# Reading the interface between a minibinder and PhaE

Our target is the PhaE subunit of a bacterial poly(3-hydroxyalkanoate) polymerase: MPKGPTTADAQVILQLYDLRREAEMRKARSWWFGSFWPQGVDDFMKVMNAVGTPENAWLRQVAGYWDMAAALAVQGAVNQELFLVPSFSGEMFTVFAKVRPFLKELREKIGNPELLANIETLINGSKKERERLKQFEVRLAARRKLMMEAAAAKAS

Our starting design is an 81-residue minibinder: SDEAEEAIEDYEAAFEMLLYDFEFGDDYLSDDQMAELLQFAISRLERLANDPDNDADLRERARSLIRSARRLYRRAVRRAQ

Predicted structure:
């Protein structure tokens, strides 16, 4: 029988959740999900190359956080089923969905084939999670369009 | 038209994500930013609902989204206070 989650798993999940509430991480998350809308490799690299800016640090904090957290689940250090509960891992899907359309080209340009690999492995690990990603991609594209329209209307 | 149908489908998908984020506590937008976005969306949806060139099904879908957006707007304004 598959082993269910333990209290140790719950402790890891709660610690990971607590890390997201740290003040600078909350700023990084707000920027990633509210303001960062890359349309391709060049948009991503513009931020990645802007060393010393808040946006550069925020980019690395959120992406690094989720890939490290996903590595724990991939390596069996935390129960994957518990990790993948929508109320915990939804943000991970948004991070991946924002980058996935150009991720192959991005890995080549940076020279890092392991960029976001743990997140990718975890999401691709089942049909359920792959279908969930597709729904996030559709919803994210629609939300991006709304955000851009609202921003354009505000600027005029 | 195809443009109106695409627009309503986009709003339906966008609202699914906004409601999900609001309900599950992943507050990527401040409550003030959420309220502002919803007012913009309501304004655009009212154009779709009130355009006699749009078919009745599309107009009713727009009205349904307006009701959902107003409900979420009131919750966002309350939390901002």
């Amino acid at each position: 029988m598959p082993k269910g989650p333990t209290t140790a798993d719950a402790q890891v999940i709660l610690q990971l959740y607590d890390l997201r509430r740290e003040a600078e991480m909350r700023k990084a998350r707000s920027w990633w999900f509210g303001s960062f809308w890359p349309q391709g490799v060049d948009d991503f690299m513009k931020v990645m190359n802007a060393v010393g800016t808040p946006e550069n640090a925020w980019l690395r904090q959120v992406a690094g956080y989720w890939d490290m957290a996903a590595a724990l689940a991939v390596q069996g250090a935390v129960n994957q089923e518990l990790f993948l509960v929508p109320s915990f891992s939804g943000e991970m899907f948004t991070v991946f969905a924002k980058v996935r359309p150009f991720l192959k080209e991005l890995r080549e340009k940076i020279g890092n084939p392991e960029l976001l690999a743990n997140i990718e492995t975890l999401i691709n690990g089942s049909k359920k999670e792959r279908e969930r990603l597709k729904q996030f991609e559709v919803r994210l594209a629609a939300r991006r369009k709304l955000m851009m329209e609202a921003a354009a209307a505000k600027a005029s | 038209s195809d443009e109106a149908e695409e627009a309503i489908e986009d709003y339906e998908a966008a609202f699914e994500m906004l409601l999900y984020d609001f309900e599950f506590g992943d507050d990527y937008l401040s409550d003030d930013q959420m309220a502002e976005l919803l007012q913009f969306a309501i304004s655009r949806l009212e154009r779709l609902a009130n355009d006699p060139d749009n078919d009745a099904d599309l107009r009713e879908r727009a009205r349904s989204l307006i009701r959902s957006a107003r409900r979420l707007y009131r919750r966002a304004v309350r939390r901002a206070q």

The site is helical. One stretch of the target, from F136 to K154, mixes positive side chains such as R139, R143 and K145 with hydrophobic ones such as L140, L146 and M147. The binder lays its first two helices against this stretch, while the loop between them reaches toward the target's R29, S30, F33 and E91.

Every structure and every verdict on binding here comes from computation, not measurement. We compare each candidate with the parent sequence, meaning the best design so far.

## The loop and the second helix

When Y28->S is introduced in the binder's loop, the predicted complex is weaker. In the parent, the tyrosine rests against the target's F33 and E91, and its backbone hydrogen-bonds to S30. Serine may offer too little surface here, but this candidate cannot be placed reliably, so its contacts are unknown.

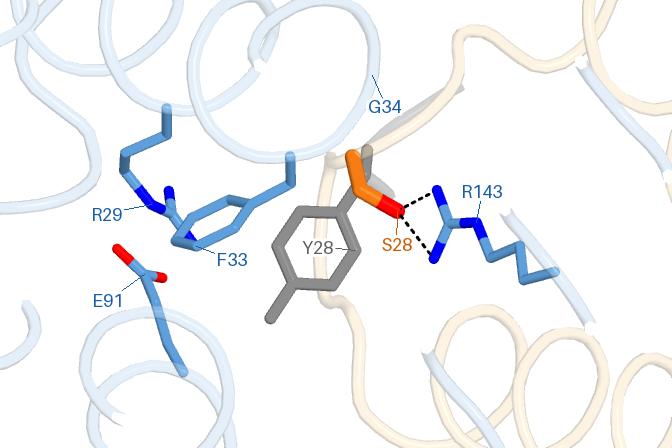
Y28->S near the target's R29, F33 and E91, with the old side chain gray, the new one orange and target residues blue. Throughout, dashed lines are the polar contacts of just the one model drawn; the text follows the consensus of the predictions, so the two can differ.

Next we compare E36->H and L37->N, both in the second helix, with the parent, and the prediction is far worse. The glutamate forms a salt bridge with the target's K154, and the leucine covers L146 and M147. The replacements remove a negative charge and a hydrophobic surface at once. With no dependable model of the complex, we cannot apportion the loss.

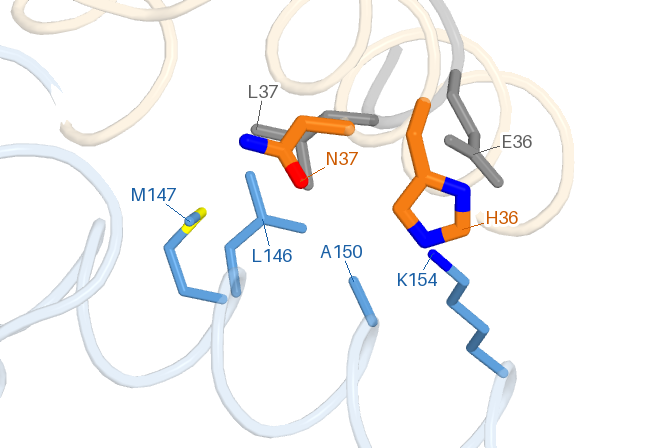
E36->H and L37->N beside the target's L146, M147 and K154.

## The first helix and the adjoining loop

The E16->D replacement seems to do little to predicted binding. Aspartate is shorter, yet it keeps the salt bridge to the target's R139 and also lies against that arginine. Either acid apparently reaches, and the parent keeps E16.

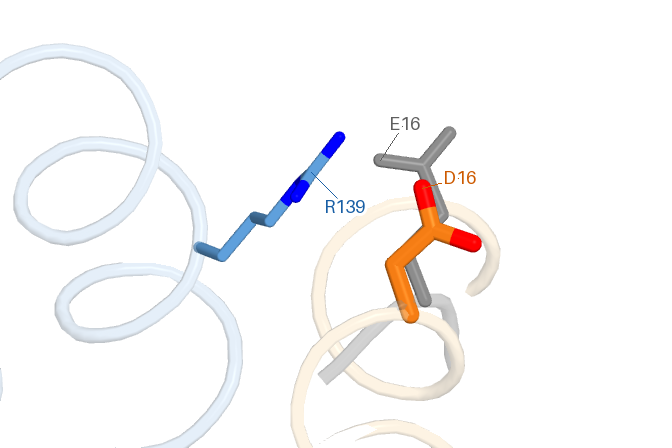
E16->D beside the target's R139.

Now we examine M17->Q. Predicted binding is greatly enhanced. Methionine lies among the target's F136, R139, L140 and R143. Glutamine still touches R139 and L140 and adds a hydrogen bond to R139, while the binder's Y20 gains contact with the target's G90. An amide of similar length plausibly suits a spot that is part hydrophobic and part charged. Q17 joins the parent sequence.

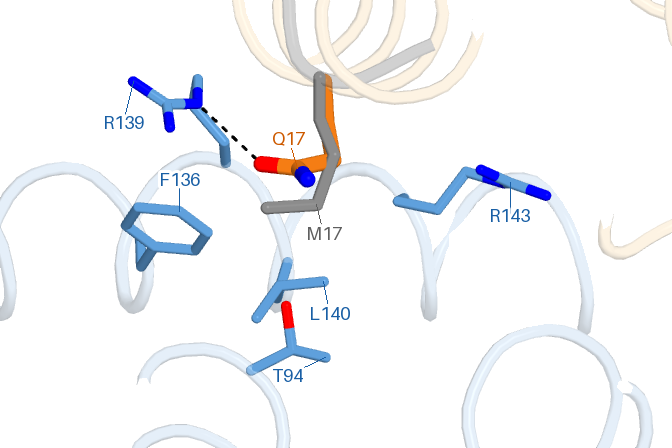
M17->Q among the target's F136, R139, L140 and R143.

Benchmarked against this parent, the candidate with Y20->N and D26->G ranks far lower for predicted binding. The binder's Y20 hydrogen-bonds to the backbone of the target's P86 and sits against G90 and F136. In the loop, D26 pairs with the target's R29, though it is also near the like-charged E91. A ring and a charge disappear together, and the modelled placement is too uncertain to separate their effects.

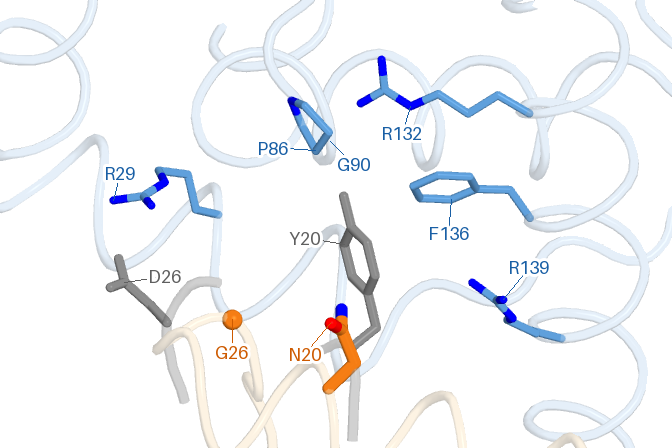
Y20->N and D26->G near the target's R29, P86, G90 and F136.

When Y28->A is introduced, the modelled complex is weaker. Alanine still touches the target's F33, but loses the tyrosine's contacts with E91 and the backbone bond to S30. The salt bridge to the target's R29 shifts from the binder's D26 to D27. In this parent, the tyrosine may help seat the loop.

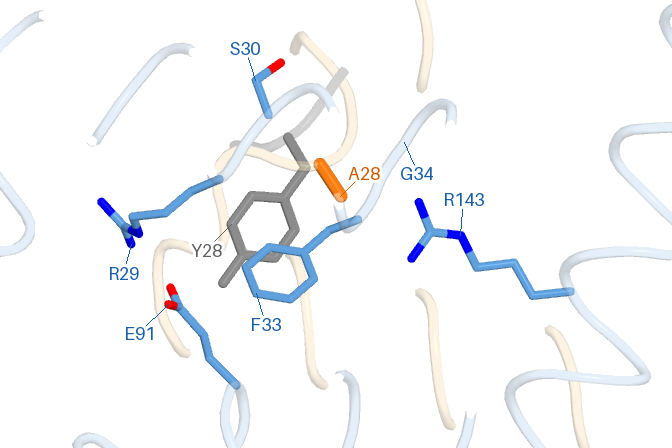
Y28->A near the target's R29, S30, F33 and E91.

For Y20->Q against the parent, the prediction reads far worse. Glutamine only grazes the target's P86 and R139, losing the hydrogen bond to P86 and the contact with G90 and F136. The binder's Q17 also slips off the target's L140. A flexible polar chain seems a poor substitute for a broad ring here.

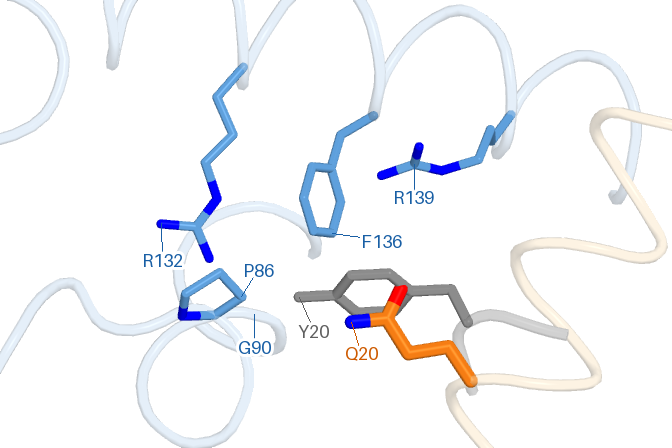
Y20->Q near the target's P86, G90, F136 and R139.

## Around the target's L146 and M147

The paired replacements L29->F and F40->I seem to hurt predicted binding severely. The binder's L29 touches the target's G34 and M147, and its F40 spreads across L146, E149, A150 and A153. Both positions stay hydrophobic, so shape may be the issue, but there is no trustworthy arrangement to inspect and neither replacement is tested alone.

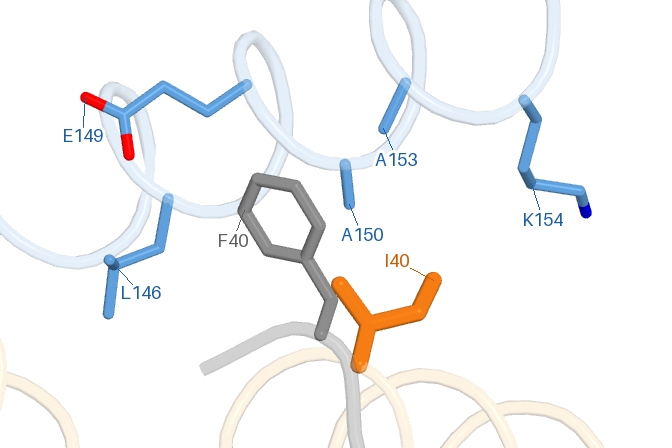
F40->I beside the target's L146, E149, A150 and A153.

Here we examine F40->Y with A41->L. Predicted binding improves. Tyrosine keeps a ring over the target's L146, E149 and A150, and leucine settles against L146, which alanine scarcely reaches. Elsewhere, the binder's A14 gains the target's L146 and Q17 gains R143, although Y28 loses its bond to S30. Fuller burial of L146 is a reasonable explanation, but the credit belongs to the pair. Both are carried forward.

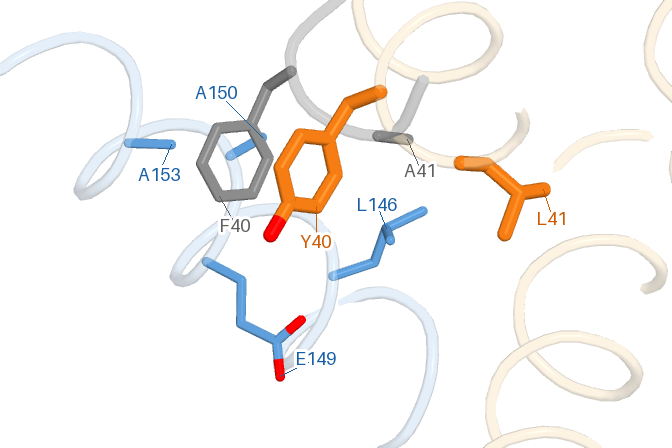
F40->Y and A41->L beside the target's L146, E149 and A150.

Set against that parent, Q33->L ranks far higher for predicted binding. Glutamine has no steady contact with the target, and leucine merely brushes M147, so direct contact hardly explains the gain. The neighboring loop does change: the binder's D26 and Y28 make backbone hydrogen bonds to the target's R26 and S30, and L29 meets R143. Some contacts go, including the binder's D27 bridge to the target's R26. Leucine may act indirectly by settling the loop, and it stays.

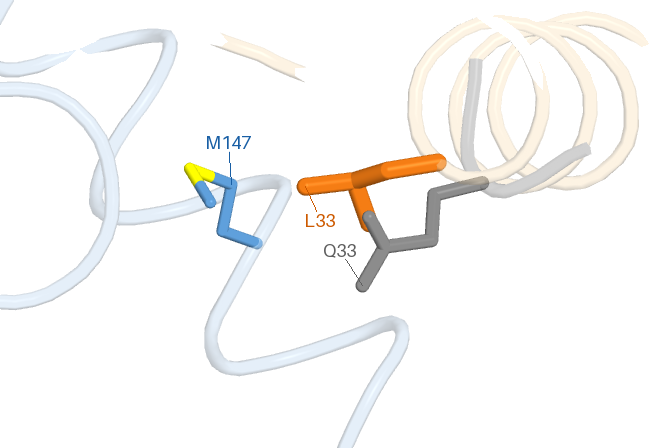
Q33->L near the target's M147.

## The binder's N-terminal end and third helix

When D10->S is introduced, the predicted complex is about as tight as before. The salt bridge to the target's K145 disappears, and serine only skims A142 and K145. That charge pair appears dispensable, perhaps because water competes for it. The parent keeps D10.

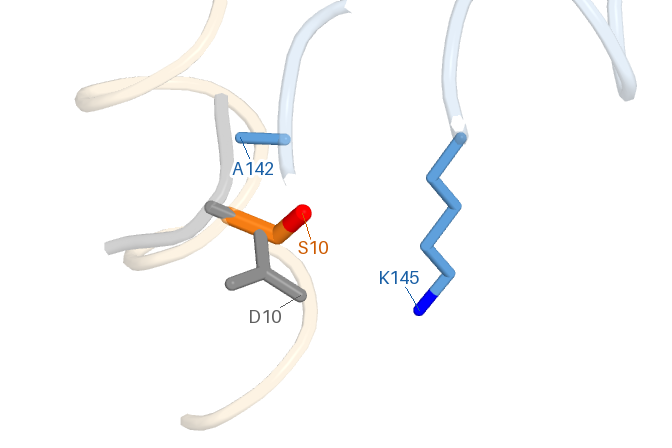
D10->S near the target's A142 and K145.

For D2->A with S68->K, the predicted result is roughly equivalent to the parent. Neither binder position holds a contact with the target, before or after, which fits the outcome. Neither replacement is kept.

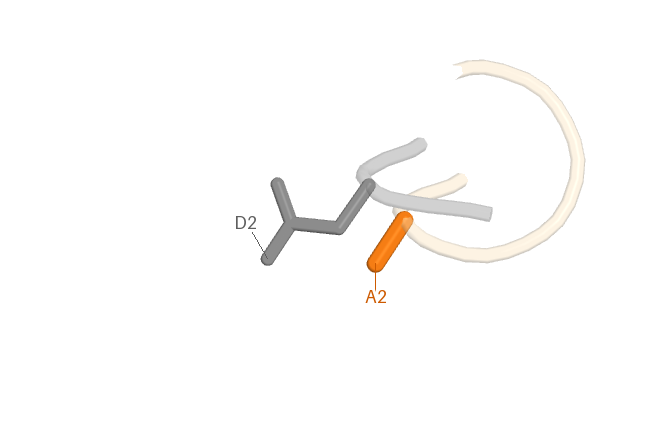
D2->A, with no target residue close enough to be drawn.

## From the loop back along the first helix

Y28->A, now made in the parent carrying L33, Y40 and L41, seems to make little difference to predicted binding. Alanine retains contact with the target's R29 and F33 but gives up E91 and the bond to S30. Meanwhile, the binder's Y20, F24 and D26 gain contacts with the target's R132, P86 and R29, respectively. These may compensate, so the earlier cost of this replacement looks dependent on context. Y28 stays.

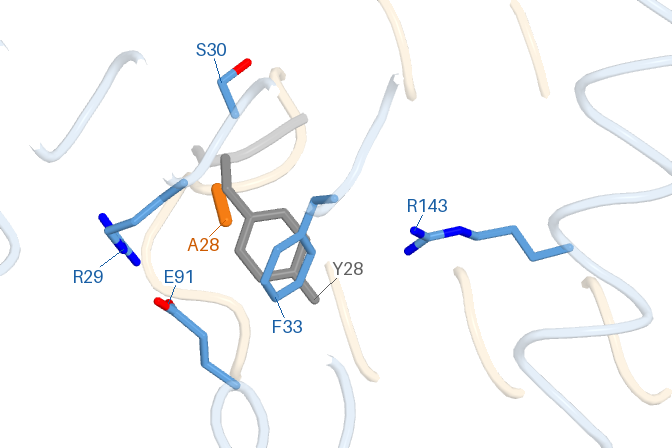
Y28->A beside the target's R29, S30, F33 and E91.

Now we examine Y20->F. Predicted binding is essentially unaffected. Phenylalanine cannot hydrogen-bond to the target's P86, but still covers G90 and F136. Taken with the glutamine result, this suggests that the ring matters more than the hydroxyl. The parent retains tyrosine.

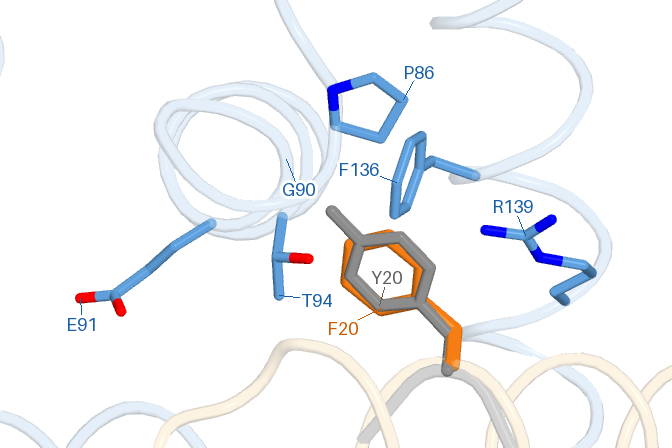
Y20->F near the target's P86, G90 and F136.

Benchmarked against the parent, D21->F ranks far lower for predicted binding. The ring touches the target's R143, as aspartate does, but cannot form the salt bridge. The binder's Q17 and D26 also lose their hydrogen bonds to the target's R139 and R26. Lost charge, added bulk or both may be unsettling the wider interface.

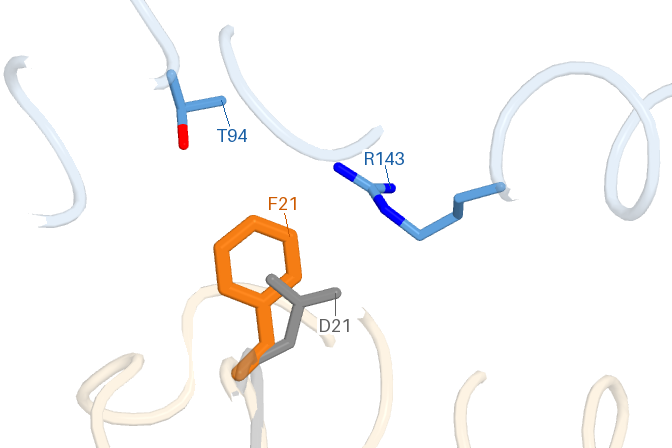
D21->F beside the target's T94 and R143.

When Q17->N and F24->Y are introduced, the predicted complex is much weaker. The shorter asparagine hydrogen-bonds to the target's R143 instead of R139 and no longer reaches L140. Position 24 touches the target's S87 with either ring. The binder's D21 and L29 lose packing against R143, and D26 loses its backbone bond to the target's R26. The contacts point toward position 17, but the pair is never separated.

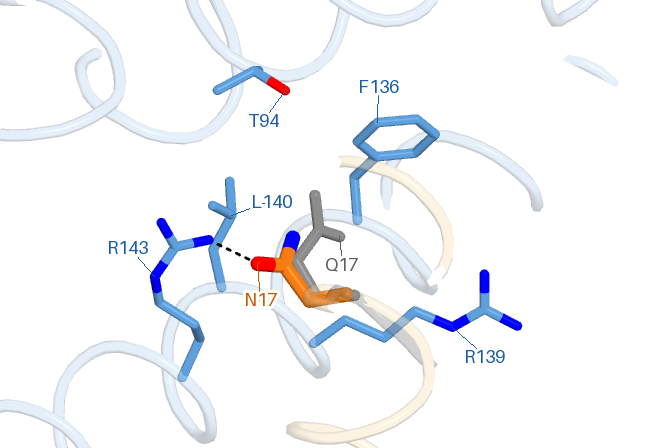
Q17->N among the target's F136, R139, L140 and R143.

## The whole interface

The best design carries M17->Q, Q33->L, F40->Y and A41->L. It is predicted to bind far better than the start, with a confidently modelled interface: SDEAEEAIEDYEAAFEQLLYDFEFGDDYLSDDLMAELLQYLISRLERLANDPDNDADLRERARSLIRSARRLYRRAVRRAQ

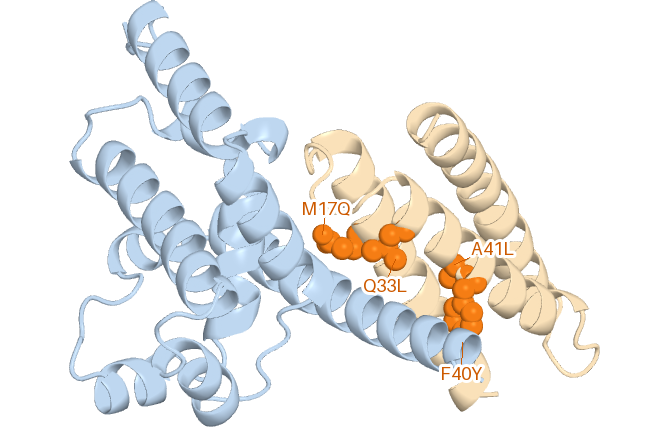
The final complex, with the target pale blue, the binder pale orange and the side chains that differ from the start as orange spheres.

So what does PhaE want? On the binder's first helix, the predictions favor glutamine at 17 to reach the target's R139 and L140, an aromatic ring at 20 over G90 and F136, and aspartate at 21 facing R143. On the second helix, they favor leucine at 33, and Y40 with L41 against the target's L146. In the loop, the binder's D26 pairs with the target's R21, R26 and R29, though its contribution is never isolated.

The predictions are more forgiving at binder positions 10 and 16 and at the distant 2 and 68, while the need for tyrosine at 28 depends on the surrounding sequence. They argue against trading the ring at 20 for an amide, or the acid at 21 for a ring. On the evidence of paired replacements only, they also discourage shortening Q17, making L37 polar, and reshaping L29 or the ring at 40.